Mutational analysis of a minibinder against dihydrofolate reductase

The target was dihydrofolate reductase, the enzyme that reduces dihydrofolate to tetrahydrofolate. All structures and binding effects described here were computed, not measured.

Target sequence: MISFHLARADNGVIGVDGRLPWHLPADLKRFKAQTMGKPMIMGRKTFESFPSPLPGRRHIVLTRDAAWRRDGAEVATSVDAALALAGEGDVAVIGGAEIFALFLPLADRIELTEVHLSPGGDATVPPFGPEWRETAREDHPADGDRPAHSFVTLERRA

Starting binder sequence: NIEAQNARDRAEIPQVRRDMALARRMYAAAARRGAGDPDIREHRYFVSIFLYMMGDDLKDVQRELRERNQ

Backbone model:
């Protein structure tokens, strides 16, 4: 099972000057629960956002740079090499955007968090294509300074 | 061996705190560079994941250390 794990704002615009991170602990808790014990496939930029590897899971880093090395990273230079490293079990693909694009033809499930922010304008975020079926949705209203959001599961149509 | 576990846990706490302090600095630096850049938004998101997960791990280590030594 190859699953995607990502959060996305409705229009990609976040506050004024980017000072307003979406601070959504429920999403982070869900991410932790959904990735625990699975190999995670990610890009180099994503791995470098972590001062040290996340506990309890493997980090498979896909990069074009065959010489790139970091403690805690299993390095792959192709999609097939990354999947060979991951093995036969469930695999979490966590991004970024370039990595999602590479694995999208192979993904079985998408665990999407929709963050409902549309400050000052409506920038349309392209939906996943018609080959994806929504199989679960949990809608959550805004609460204090936490934005409204939805946890959405998409599965590839047979 | 309780003494060995306590030593490992006590050594982990300052390392986790140092890594979390670095993550907070990375987050602040990214916020200054601009919100509209998709790469900056992705970076901040993953730094937030790190902060959440290491904070949760730190709480677990500290709780287990206290419970073993009661």
């Amino acid at each position: 099972m190859i699953s995607f794990h990502l959060a996305r704002a409705d229009n990609g615009v976040i506050g004024v000057d980017g000072r307003l991170p979406w601070h959504l602990p429920a999403d982070l808790k869900r991410f932790k629960a959904q990735t625990m014990g699975k190999p995670m496939i990610m890009g180099r930029k994503t791995f470098e956002s972590f001062p040290s590897p996340l506990p309890g899971r493997r980090h498979i880093v896909l990069t074009r740079d065959a010489a790139w090395r970091r403690d805690g990273a299993e390095v792959a230079t192709s999609v097939d090499a990354a999947l060979a490293l991951a093995g036969e079990g469930d695999v979490a693909v966590i991004g970024g955007a370039e990595i999602f694009a590479l694995f999208l033809p192979l993904a079985d499930r998408i665990e999407l968090t929709e963050v409902h922010l549309s400050p000052g304008g409506d920038a349309t975020v392209p939906p996943f294509g018609p080959e994806w079926r929504e199989t679960a949705r949990e809608d959550h209203p805004a609460d204090g300074d936490r934005p409204a959001h939805s946890f959405v599961t998409l599965e590839r149509r047979a | 061996n309780i003494e060995a576990q306590n030593a490992r846990d006590r050594a982990e706490i300052p390392q986790v705190r140092r890594d979390m302090a670095l993550a907070r600095r990375m987050y602040a630096a990214a916020a200054r560079r601009g919100a509209g850049d998709p790469d900056i938004r992705e970076h901040r998101y993953f730094v937030s994941i790190f902060l959440y997960m290491m904070g949760d791990d730190l709480k677990d280590v500290q709780r287990e250390l206290r419970e073993r030594n009661q």

The site combined hydrophobic target residues, including L20, L28, F31, F50, P51, L54, P55 and I94, with the polar D27, K32, K45, S49 and S52. The 70-residue binder met it mainly through helix 2, while helix 1 lay against target P51. Each candidate was built on and compared with the template, the best design up to that point. All mutations were in the binder.

Carrying F50Q/D56S, the binder was predicted to bind far worse than the template. In helix 2, binder F50 had nestled against target F50, P51, S52 and L54, and binder D56 had formed a salt bridge with target K32. The candidate could not be placed reliably, and losing either the ring or the charge could have been responsible.

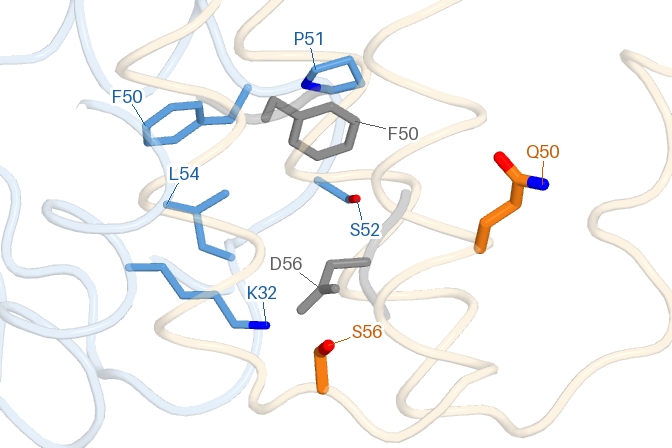
F50Q/D56S is overlaid on the template's pose, with old side chains gray, new ones orange and target K32, F50, P51, S52 and L54 blue. Each close-up shows one of several predicted models, with close polar atoms joined by dashes; the text goes by what most predictions agree on, which may be fewer bonds.

F46N/F50V was flagged for a large predicted loss of affinity. Binder F46, one helical turn from position 50, had rested against target T46, F50 and I94. No dependable pose emerged, but replacing both rings with smaller side chains, one of them polar, probably left this hydrophobic surface poorly filled.

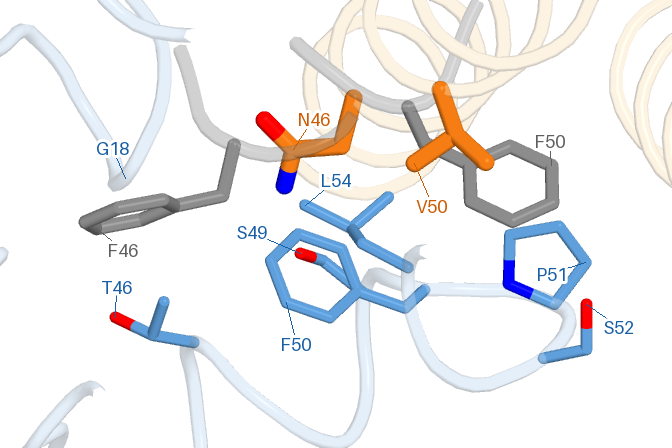
F46N/F50V is shown with target T46, F50, P51 and L54.

Once E42F/S48V was introduced, the binder was expected to hold the target far more loosely. Binder E42 had touched target G96 and hydrogen-bonded to the backbone of A97, whereas binder S48 had only grazed target L28. Phenylalanine cannot make that bond and valine is a poor helix former, but without a reliable pose neither explanation could be checked.

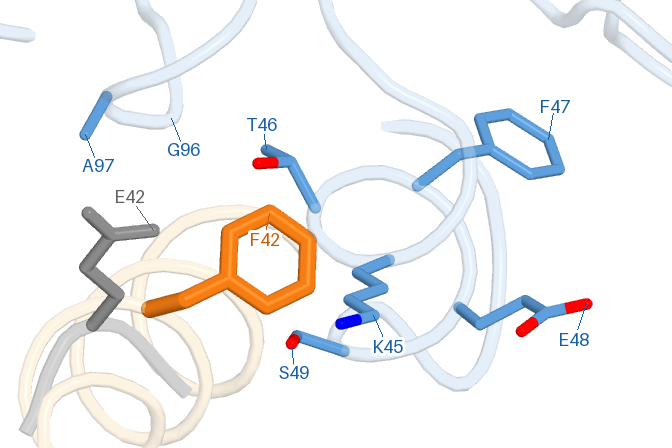
E42F is overlaid on the template's pose near target K45, T46, G96 and A97.

With Y27F/Y45F, the modelled binding was worse than the template's. In helix 1, binder residue 27 shifted from target P21 to L20. In helix 2, binder Y45 had contacted target A7 and hydrogen-bonded to D27, while its replacement merely brushed target D27 and L28. The missing hydrogen bond was a plausible cause, although the two mutations were not separated.

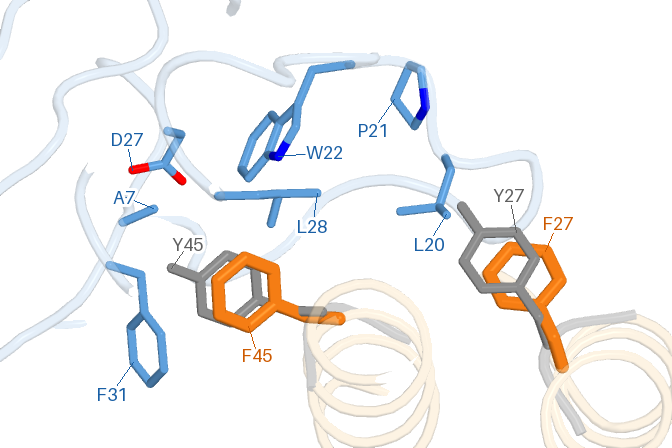
Y27F/Y45F is shown with target A7, L20, P21, D27 and L28.

For L22F/F50G, the prediction flagged a large drop in affinity. Binder L22 in helix 1 and binder F50 had both leaned on target P51, and the candidate's position on the target was uncertain. Glycine removed the ring and may have loosened helix 2, though crowding at position 22 could also have contributed.

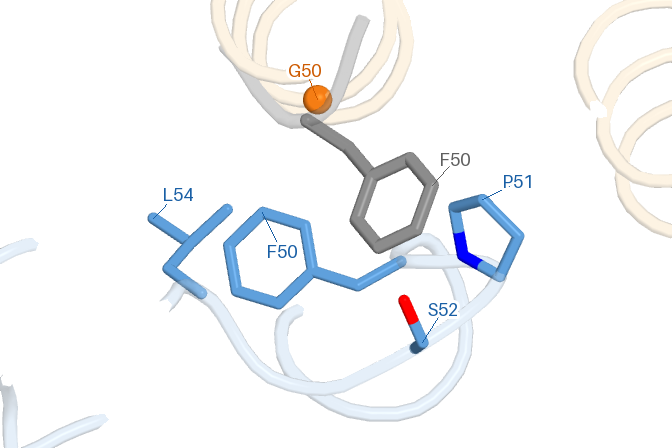
F50G is shown beside target F50, P51, S52 and L54.

Once F46S/F50R was in place, predicted binding was much weaker, and the starting design remained the template. The two binder rings had together covered target T46, F50, P51, S52, L54 and I94. New contacts could not be assigned with confidence, but a small hydroxyl and a charged side chain were presumably poor partners for this largely nonpolar patch.

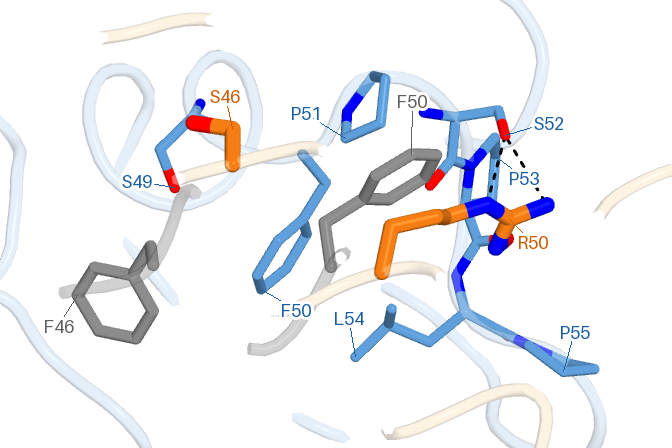
F46S/F50R is shown along target residues S49 to P55.

Carrying Y52H/M53I, the binder was predicted to bind better, and it became the template. Binder H52 kept the tyrosine's contacts with target L28 and K29. Binder I53 retained target F31, K32 and L54 and also reached P55, while binder Y27 lost touch with target P21. The branched isoleucine may have fitted more snugly than flexible methionine, but the gain could be assigned only to the pair.

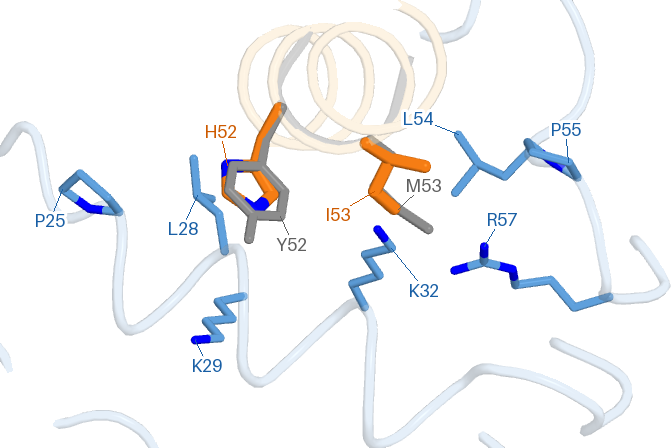
Y52H/M53I is shown with target L28, K29, K32, L54 and P55.

R41N registered as making little difference to predicted affinity and was not kept. Binder R41 had only skimmed target L20, whereas the asparagine settled against target G15, and binder D39 gained packing with target K45. These added contacts brought no evident benefit.

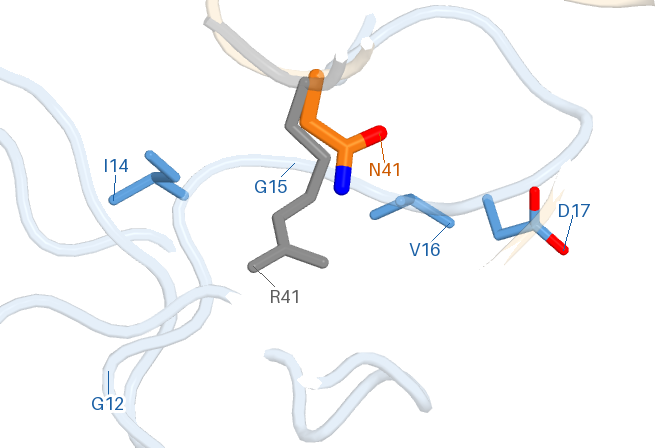
R41N is shown near target I14, G15 and D17.

Once D57H was introduced, the binder was expected to bind more tightly, and the mutation was carried forward. Binder D57 had made only glancing contact with target K32 and P55. The histidine lay against target P55, although binder Y45 lost its contact with target A7. A ring resting on proline offers nonpolar contact that aspartate cannot, which probably explained the gain from this single mutation.

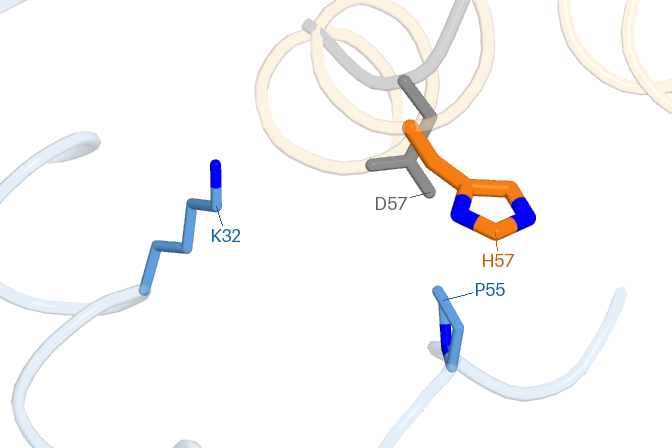
D57H is shown with target K32 and P55.

With E3A/H52Y, the binder was predicted to bind much like the template, which was retained. Binder position 3 in helix 1 had no lasting target contact in either form. The restored tyrosine added target K32 to L28 and K29, and binder Y45 regained target A7. Position 52 therefore appeared to accept either ring.

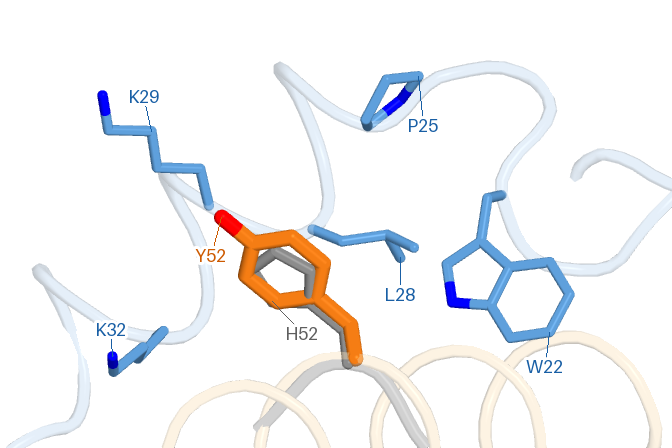
H52Y is shown with target P25, L28, K29 and K32.

Y45R was marked as roughly neutral for predicted affinity and was set aside. The arginine replaced the hydrogen bond to target D27 with a salt bridge and touched target A7. Target F31 exchanged binder I53 for binder F46 as a partner, and binder H52 reached target K32. Either a hydroxyl or a positive charge apparently satisfied the aspartate, consistent with the earlier loss when phenylalanine offered neither.

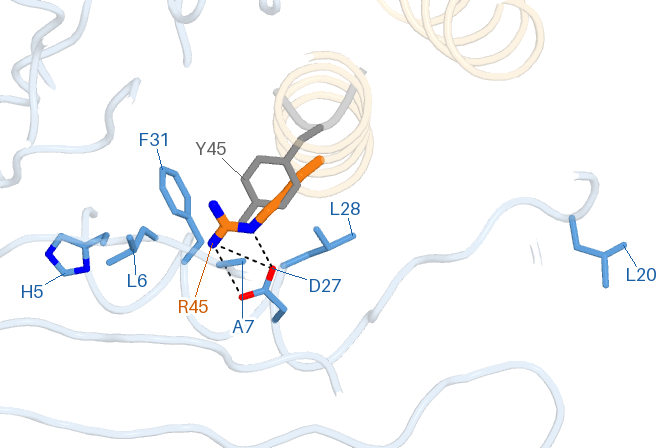
Y45R is shown with target A7, D27, L28 and F31.

Once G36N/F50V was in place, computed binding was far looser. Binder loop residue 36 moved its faint contacts from target D17 and D122 to G120 and G121. Binder V50 still met target F50, P51 and L54 but not S52, and binder V47 lost target S49. Valine was probably too small to replace the ring, although the loop mutation may have shared the blame. Gains elsewhere, including a hydrogen bond from binder R41 to the target G120 backbone, did not compensate.

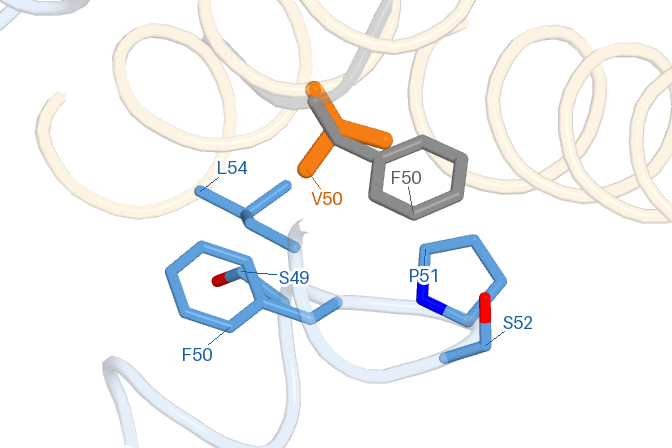
F50V is shown with target S49, F50, P51, S52 and L54.

Carrying A35G/H43N, the binder was predicted to bind worse than the template. Binder loop residue 35 lost its contact with target D17. Binder N43 preserved the histidine's hydrogen bond to target S49 but no longer packed against that serine. Reduced packing at either position, or a more flexible loop, could have accounted for the decline.

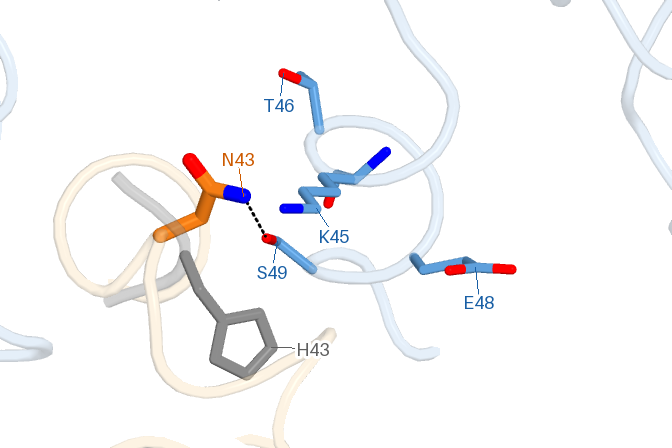
H43N is shown with target K45, T46, E48 and S49.

F46I/F50Y was flagged for a loss of predicted affinity. Binder I46 kept target T46 and F50 but traded I94 for S49. Binder Y50 stayed against target F50, P51 and L54 and hydrogen-bonded to the side chain and backbone of S52. The new bonds may have failed to offset the shorter reach of isoleucine or the cost of burying a hydroxyl.

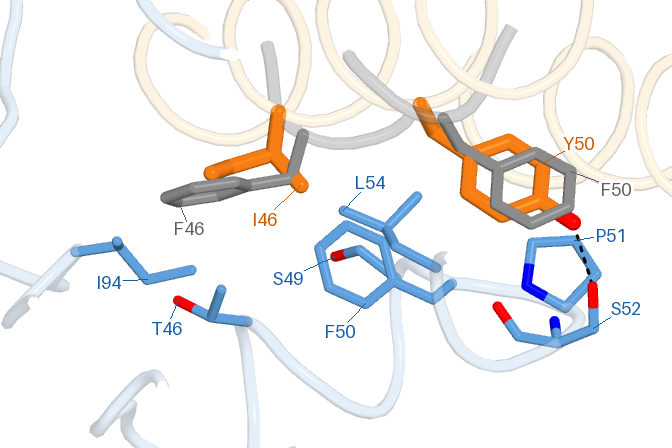
F46I/F50Y is shown with target T46, S49, F50, S52 and I94.

Once A35H/D56W was introduced, the binder was expected to bind as before, and the template stood. Binder W56 gave up the salt bridge with target K32 and instead lay across target L28, K29 and K32. Binder H35 lost target D17, binder H52 lost target K29, and binder I53 lost target P55. The broad tryptophan ring may have roughly balanced these losses.

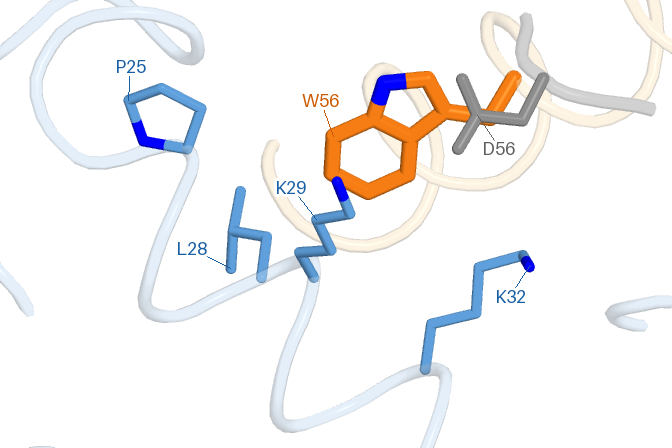
D56W is shown with target P25, L28, K29 and K32.

Carrying R44M/H52Y, the binder showed better modelled binding and became the template. Binder R44 had hydrogen-bonded to the backbone of target G18, whereas methionine made hydrophobic contact with target L20. Binder Y52 again added target K32, while binder R41 and Y45 gained target I14 and A7, respectively. H52Y had changed little alongside E3A, which hinted at a role for the methionine, but R44M was never tested alone.

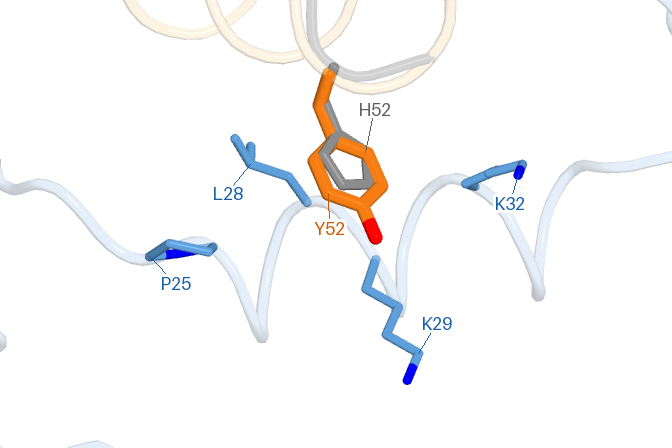
H52Y is shown beside target P25, L28, K29 and K32.

Y45R, repeated on this template, registered as leaving predicted affinity about the same and was not kept. The arginine again formed a salt bridge with target D27 and maintained contact with A7. Binder R41 gained target W22, and target F31 again passed from binder I53 to F46, but binder E42 lost its hydrogen bond to target A97. As before, the charged pair seemed to offer no net advantage over tyrosine.

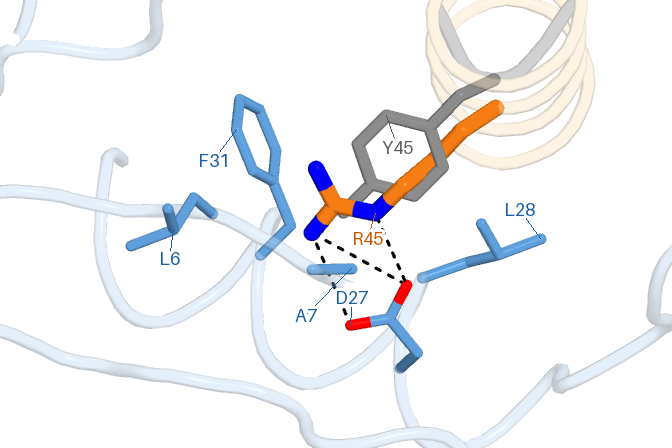
Y45R is shown beside target L6, A7, D27, L28 and F31.

The best design overall carried R44M/M53I/D57H, with position 52 back at its original tyrosine. It was predicted to bind far better than the starting design, and its interface was modelled with confidence.

Final binder sequence: NIEAQNARDRAEIPQVRRDMALARRMYAAAARRGAGDPDIREHMYFVSIFLYIMGDHLKDVQRELRERNQ

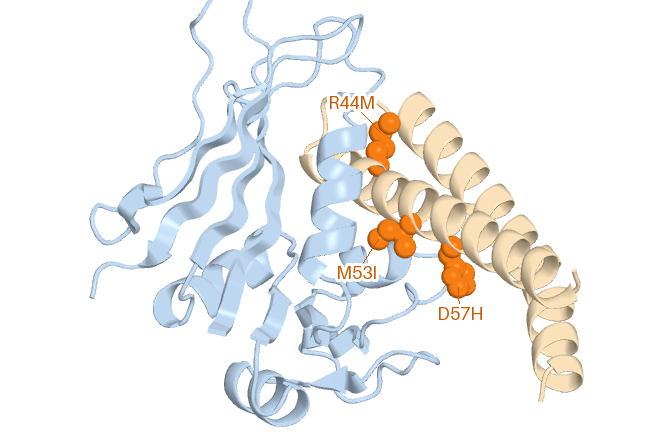
The whole final complex is shown with the target pale blue, the binder pale orange and the R44M/M53I/D57H side chains as orange spheres.

The predictions favored a binder whose helix 2 placed phenylalanines at positions 46 and 50 against the patch around target F50, L54 and I94. Around this core, the best combination set binder M44 on target L20, binder I53 among target F31, L54 and P55, and binder H57 on target P55. It also kept hydrogen bonds from binder E42 and H43 to target A97 and S49, respectively. Binder position 45 accepted tyrosine or arginine as a partner for target D27, position 52 accepted tyrosine or histidine, and position 56 appeared to tolerate tryptophan in place of aspartate. The changes to avoid, all inferred from paired mutations, were removing the polar group at binder position 42 or 45, shrinking position 43 and, above all, placing smaller or more polar side chains at positions 46 and 50.